Interface mutations in a nanobody designed against a Methanocella CRM domain-containing protein

The starting design is a nanobody (VHH) that sits against a CRM domain-containing protein from Methanocella, mainly through its CDR2 and CDR3 loops. All structures and effects described here come from comparing computed models, and none is measured. Numbering is sequential along each chain and follows no antibody scheme.

Target sequence: METKRILELRGQAAKIEASTHVGKNGVTPSLIDELKRQLKDNKLIKVKLLKSAVEAMPREELAKELAEKTRSELIEVKGNTVVLFKR

Starting design: QVQLVESGGGLVQPGGSLRLSCAASGFDFSSYSMYWVRQPPGKGLEWVSGIDDTGSEKIYADSVEGRFTIIRDNDKKMVYLQMTSLKTEDTAVYYCAKGGPYFTTRSLHYEGQGTQVTVSS

In CDR3, binder F103 and T105 form backbone hydrogen bonds with the backbones of target H21 and S19, on and beside a short strand. Binder Y102, T104 and R106 reach the helix carrying target S30, E34 and Q38. In CDR2, binder D52, S56 and E57 gather around target K24, while binder W47 and I59 rest against target H21.

Next to the starting design, the T104→S variant is predicted to bind the target better. Serine keeps the hydrogen bonds to target T20, Q38 and the S19 backbone, but no longer presses against target E34. Elsewhere, the backbone of binder P101 gains a hydrogen bond to target S30, and binder W47 and I59 lose some packing. Dropping the methyl group may let the hydroxyl sit more easily between strand and helix. This variant becomes the current lead.

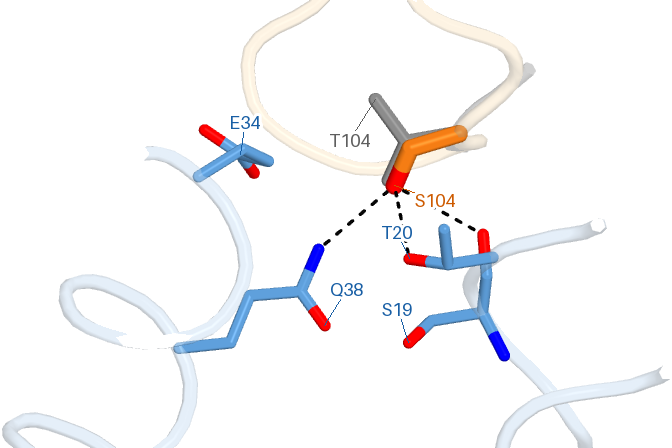
T104→S beside target S19, T20, E34 and Q38, with the old side chain in gray, the new one in orange and target residues in blue. Only one of the repeated predictions is pictured each time, with dashes for its possible hydrogen bonds; the description keeps to bonds found in a majority of the models.

The I59→L/S104→Y/R106→S variant is expected to leave the binder far less able to bind than the current lead. It has no reliably modelled placement. In the lead, binder I59 touches target H21, binder R106 lies against target S19 and Q38, and binder S104 fills a small polar site. Tyrosine is plausibly too bulky there, although the three effects cannot be separated.

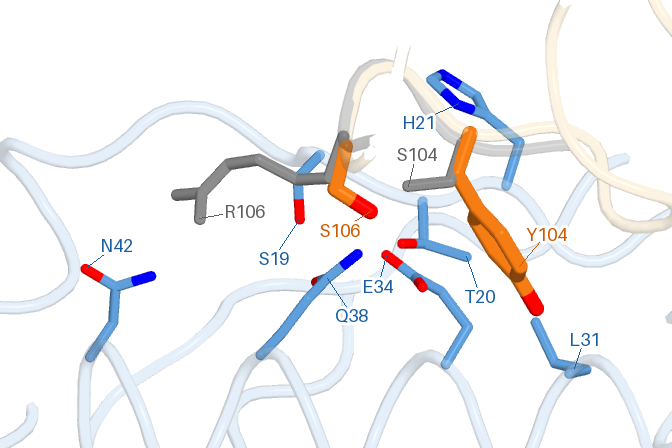
S104→Y and R106→S, laid onto the lead's pose, near target S19, T20, E34 and Q38.

F103→D is evaluated for its effect on binding, and the prediction is strongly unfavorable. The phenylalanine ring covers target H21 and L50, whereas the aspartate variant finds no dependable binding mode. Aspartate could in principle keep the backbone hydrogen bond, so the likely fault is a short, charged group replacing a ring on a largely nonpolar patch.

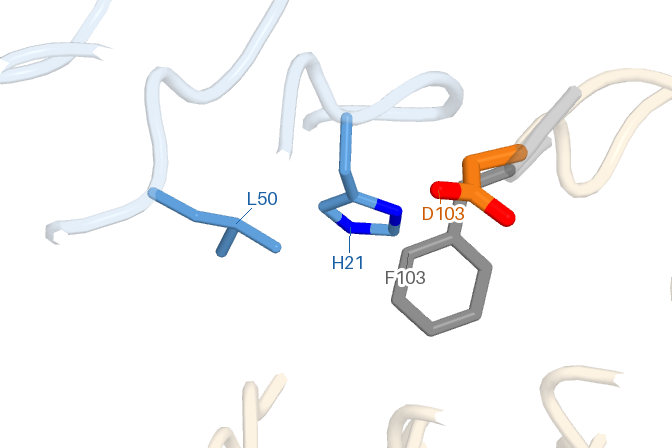
F103→D with target H21 and L50.

Swapping in S104→N gives a much weaker predicted binder. The complex becomes too uncertain to show what replaces the serine's hydrogen bonds to target S19, T20 and Q38. Since serine and threonine are both accommodated, polarity alone seems insufficient, and the site probably needs a hydroxyl close to the backbone.

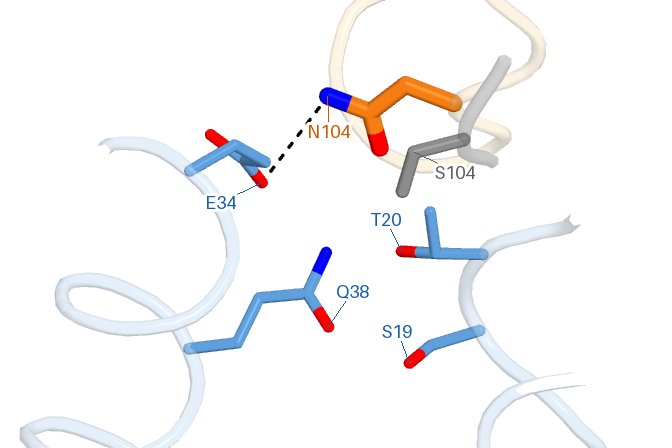
S104→N among target S19, T20, E34 and Q38.

Upon E57→R/S104→A, the complex is predicted to form far less readily, and its geometry is unresolved. Binder E57 had hydrogen-bonded to target S52 and the K24 backbone while lying against target G23, K24 and L50. Arginine reverses the charge beside that lysine, and alanine removes the hydroxyl at binder position 104. Either could account for the loss.

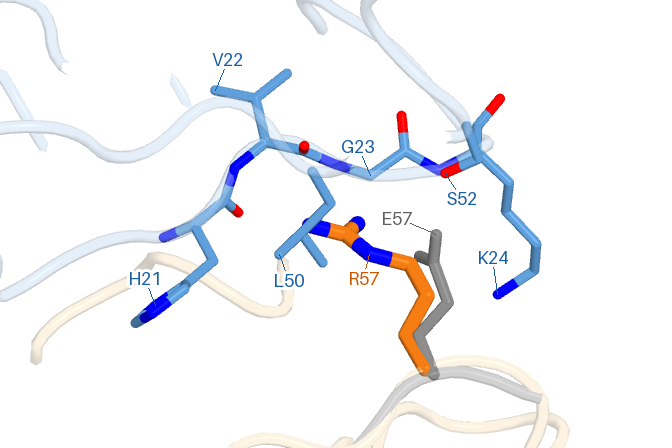
E57→R, laid onto the lead's pose, near target G23, K24, L50 and S52.

Once E57→T is introduced, the nanobody is predicted to become a much weaker binder. No trustworthy arrangement of the two proteins emerges, and here binder position 57 is the only change. Short, branched and neutral, threonine probably cannot reproduce the carboxylate's hydrogen bonds to target S52 and the K24 backbone.

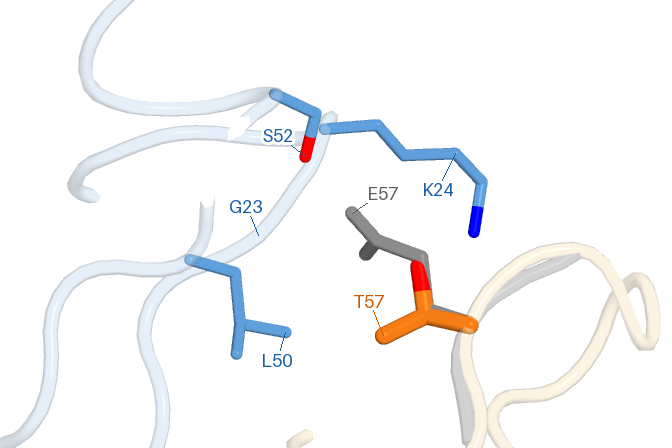
E57→T, laid onto the lead's pose, with target G23, K24, L50 and S52.

Compared with the current lead, the D28→T/Y102→F variant is computed to bind far better. Phenylalanine keeps the ring against target S30, L31 and E34 but gives up the tyrosine's hydrogen bond to that glutamate. Binder S104 now bonds to target E34 in place of the S19 backbone, and binder W47 and I59 regain their packing on target H21 and L50. Binder position 28 makes no lasting contact with either side chain. A purely nonpolar ring may suit this helix face, but an indirect contribution from D28→T cannot be excluded. Both mutations are carried forward in the new lead.

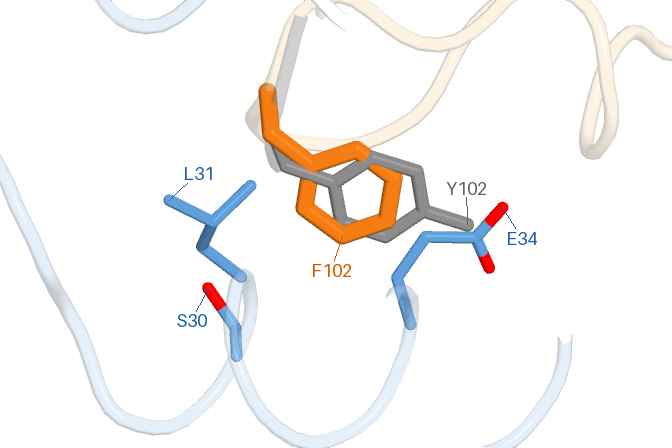
Y102→F against target S30, L31 and E34.

The S33→T variant is expected to leave the binder less able to bind the target. Neither residue touches the target consistently. Binder T54 gains a hydrogen bond to target K24, while binder S104 loses its packing on target E34 and binder T105 loses a hydrogen bond to the target S19 backbone. The added methyl may disturb CDR3, but no direct contact explains the result.

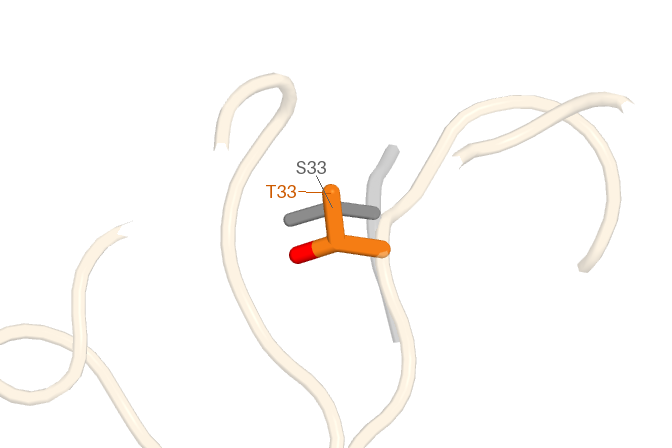
S33→T, with no target residue close enough to be drawn.

For P101→S/F102→Y/S107→N, the predicted effect on binding is unfavorable. Each new residue adds hydrogen bonding: binder S101 to target S30, and binder Y102 and N107 to target E34. Binder W47 and I59, however, lose their hold on target H21 and L50, respectively. The new polar contacts apparently fail to repay that loss, and replacing proline may also loosen the loop.

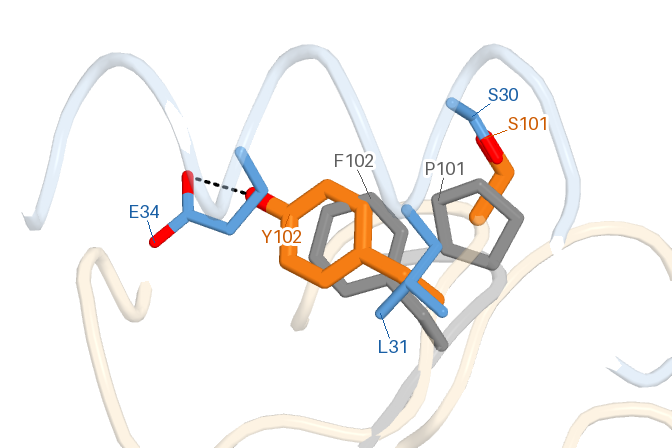
F102→Y and P101→S with target S30, L31 and E34.

With D52→N/F102→Y swapped in, the design ends up a far weaker binder in the model. Binder D52 forms a salt bridge with target K24, which the neutral asparagine only grazes. Tyrosine keeps the ring contacts with target S30, L31 and E34. The lost charge pair is therefore the likelier cause, although D52→N is not tested alone.

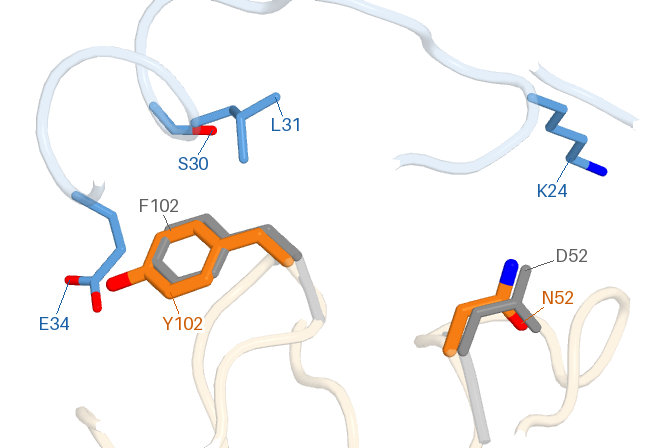
F102→Y and D52→N with target K24, S30, L31 and E34.

Upon E57→D/F102→Y, the complex is predicted to form about as readily, and the current lead is retained. Aspartate preserves the hydrogen bonds to target S52 and the K24 backbone, and tyrosine bonds to target E34. The salt bridge from binder D52 disappears, perhaps offset by new hydrogen bonds from binder D53 to target N25 and from the binder P101 backbone to target S30. Set against E57→T, this suggests that the carboxylate matters more than side-chain length. It also shows that a variant with tyrosine at binder position 102 need not fare worse.

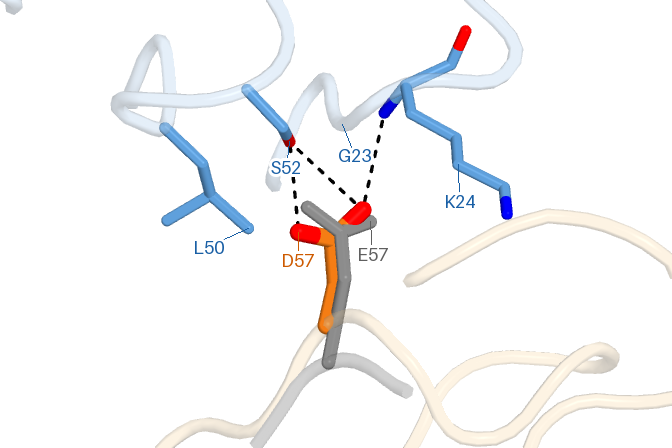
E57→D with target G23, K24, L50 and S52.

Once T105→S/S107→T is introduced, predicted binding becomes much weaker. Binder S105 keeps the backbone pairing with target S19 but lacks the threonine's additional hydrogen bond to that backbone. Binder T107 settles against target E34, which serine only brushed. These modest changes do not fully explain so large a loss.

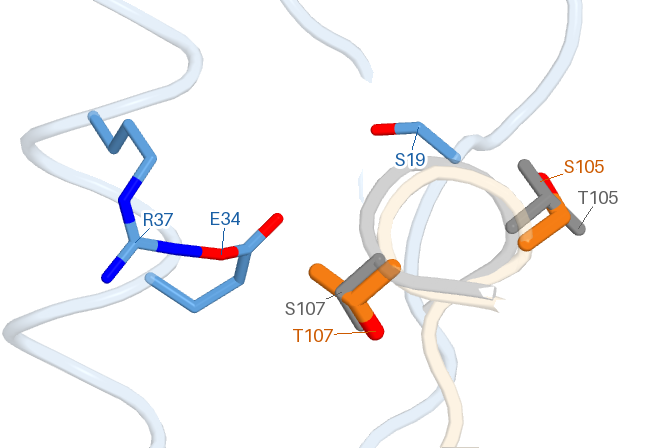
T105→S and S107→T near target S19, E34 and R37.

Next to the current lead, the R106→N/S107→N variant is modelled as binding far worse. Binder R106 lies along target S19 and Q38 and makes a backbone hydrogen bond to target R37, whereas asparagine retains only the Q38 contact. Binder N107 gains a hydrogen bond to target E34, and binder S104 loses its packing there. The arginine's reach from loop to helix may be what is missed.

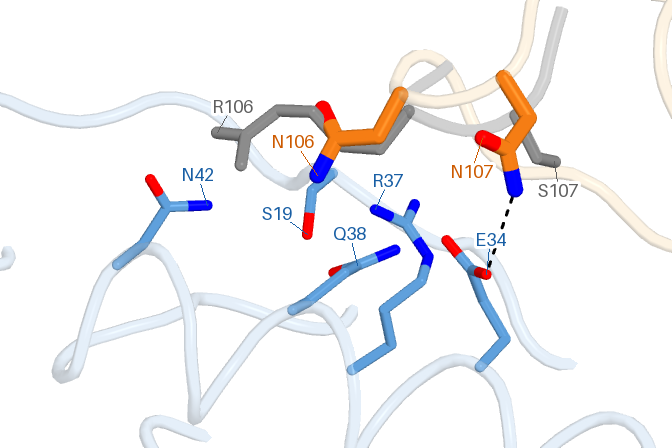
R106→N and S107→N with target S19, E34, R37, Q38 and N42.

The S56→Q/S107→N variant is expected to be much less able to bind the target. Glutamine loses the serine's hydrogen bond to target K24 and finds no stable substitute, while binder N107 only skims target E34. The longer side chain may overshoot the lysine. Every variant containing S107→N fares worse, however, so that mutation may share the blame.

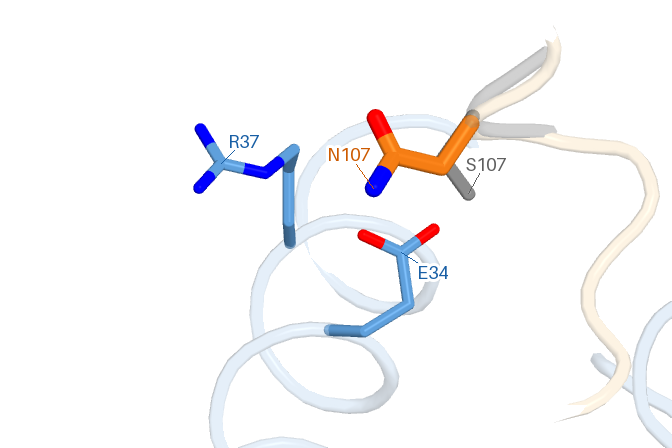
S107→N near target E34 and R37.

When S33→T/G100→V/T105→N is evaluated for binding, the prediction is favorable. Binder N105 keeps the backbone pairing with target S19, packs against that residue and reaches the target A18 backbone with a hydrogen bond. Binder T33 and V100 make no persistent target contact, but new hydrogen bonds join binder S107 to target E34 and R37, and binder T54 to target K24. The amide may extend the grip along the target loop, and valine may stiffen CDR3. Because S33→T alone is unfavorable, the gain presumably comes from one or both of its companions, or from the combination. All three mutations enter the current lead.

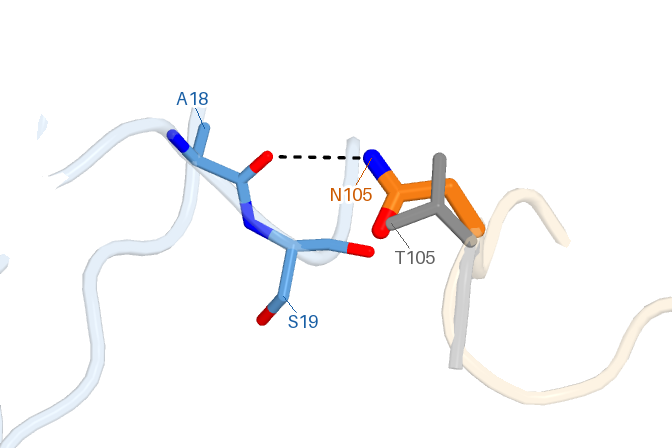
T105→N beside target A18 and S19.

Swapping in S56→T/F103→L yields a far weaker predicted binder. Threonine loses the hydrogen bond to target K24, and leucine keeps its contacts with target H21 but no longer reaches target L50. The nanobody shifts on the target, separating binder W47 from target H21, binder S104 from its bond to target E34, and binder S107 from its bond to target R37. Both mutations look conservative, yet each removes a contact, and their shares of the loss are unknown.

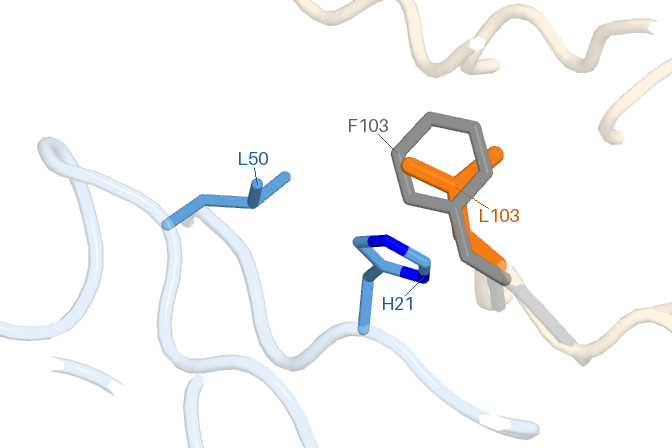
F103→L with target H21 and L50.

The best design overall carries D28→T/S33→T/G100→V/Y102→F/T104→S/T105→N. Its interface is modelled with confidence, and it is predicted to bind far better than the starting design.

Final design: QVQLVESGGGLVQPGGSLRLSCAASGFTFSSYTMYWVRQPPGKGLEWVSGIDDTGSEKIYADSVEGRFTIIRDNDKKMVYLQMTSLKTEDTAVYYCAKGVPFFSNRSLHYEGQGTQVTVSS

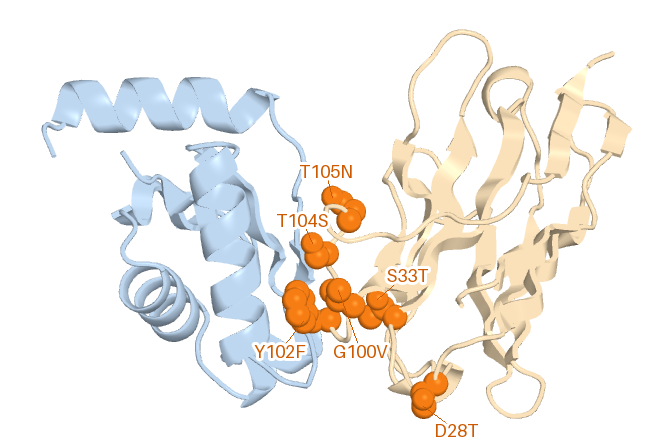
The whole final complex, with the target in pale blue, the binder in pale orange and side chains that differ from the start as orange spheres.

The predictions favor a binder whose CDR3 pairs backbone to backbone with target S19 and H21 while also covering the adjacent helix. Binder position 102 suits an aromatic ring against target S30, L31 and E34, and binder position 103 a phenylalanine spanning target H21 and L50. Serine is the best residue tried at binder position 104. On less direct evidence, the binder does best with asparagine at 105, arginine at 106 and serine at 107. Around target K24, the predictions favor acidic and small polar binder residues: aspartate at 52, serine at 56 and a carboxylate at 57, with W47 and I59 packed against target H21 nearby. They disfavor larger side chains at binder position 104, loss of the ring at 103, removal or reversal of negative charge near target K24, and hydrogen bonds gained at the expense of existing packing.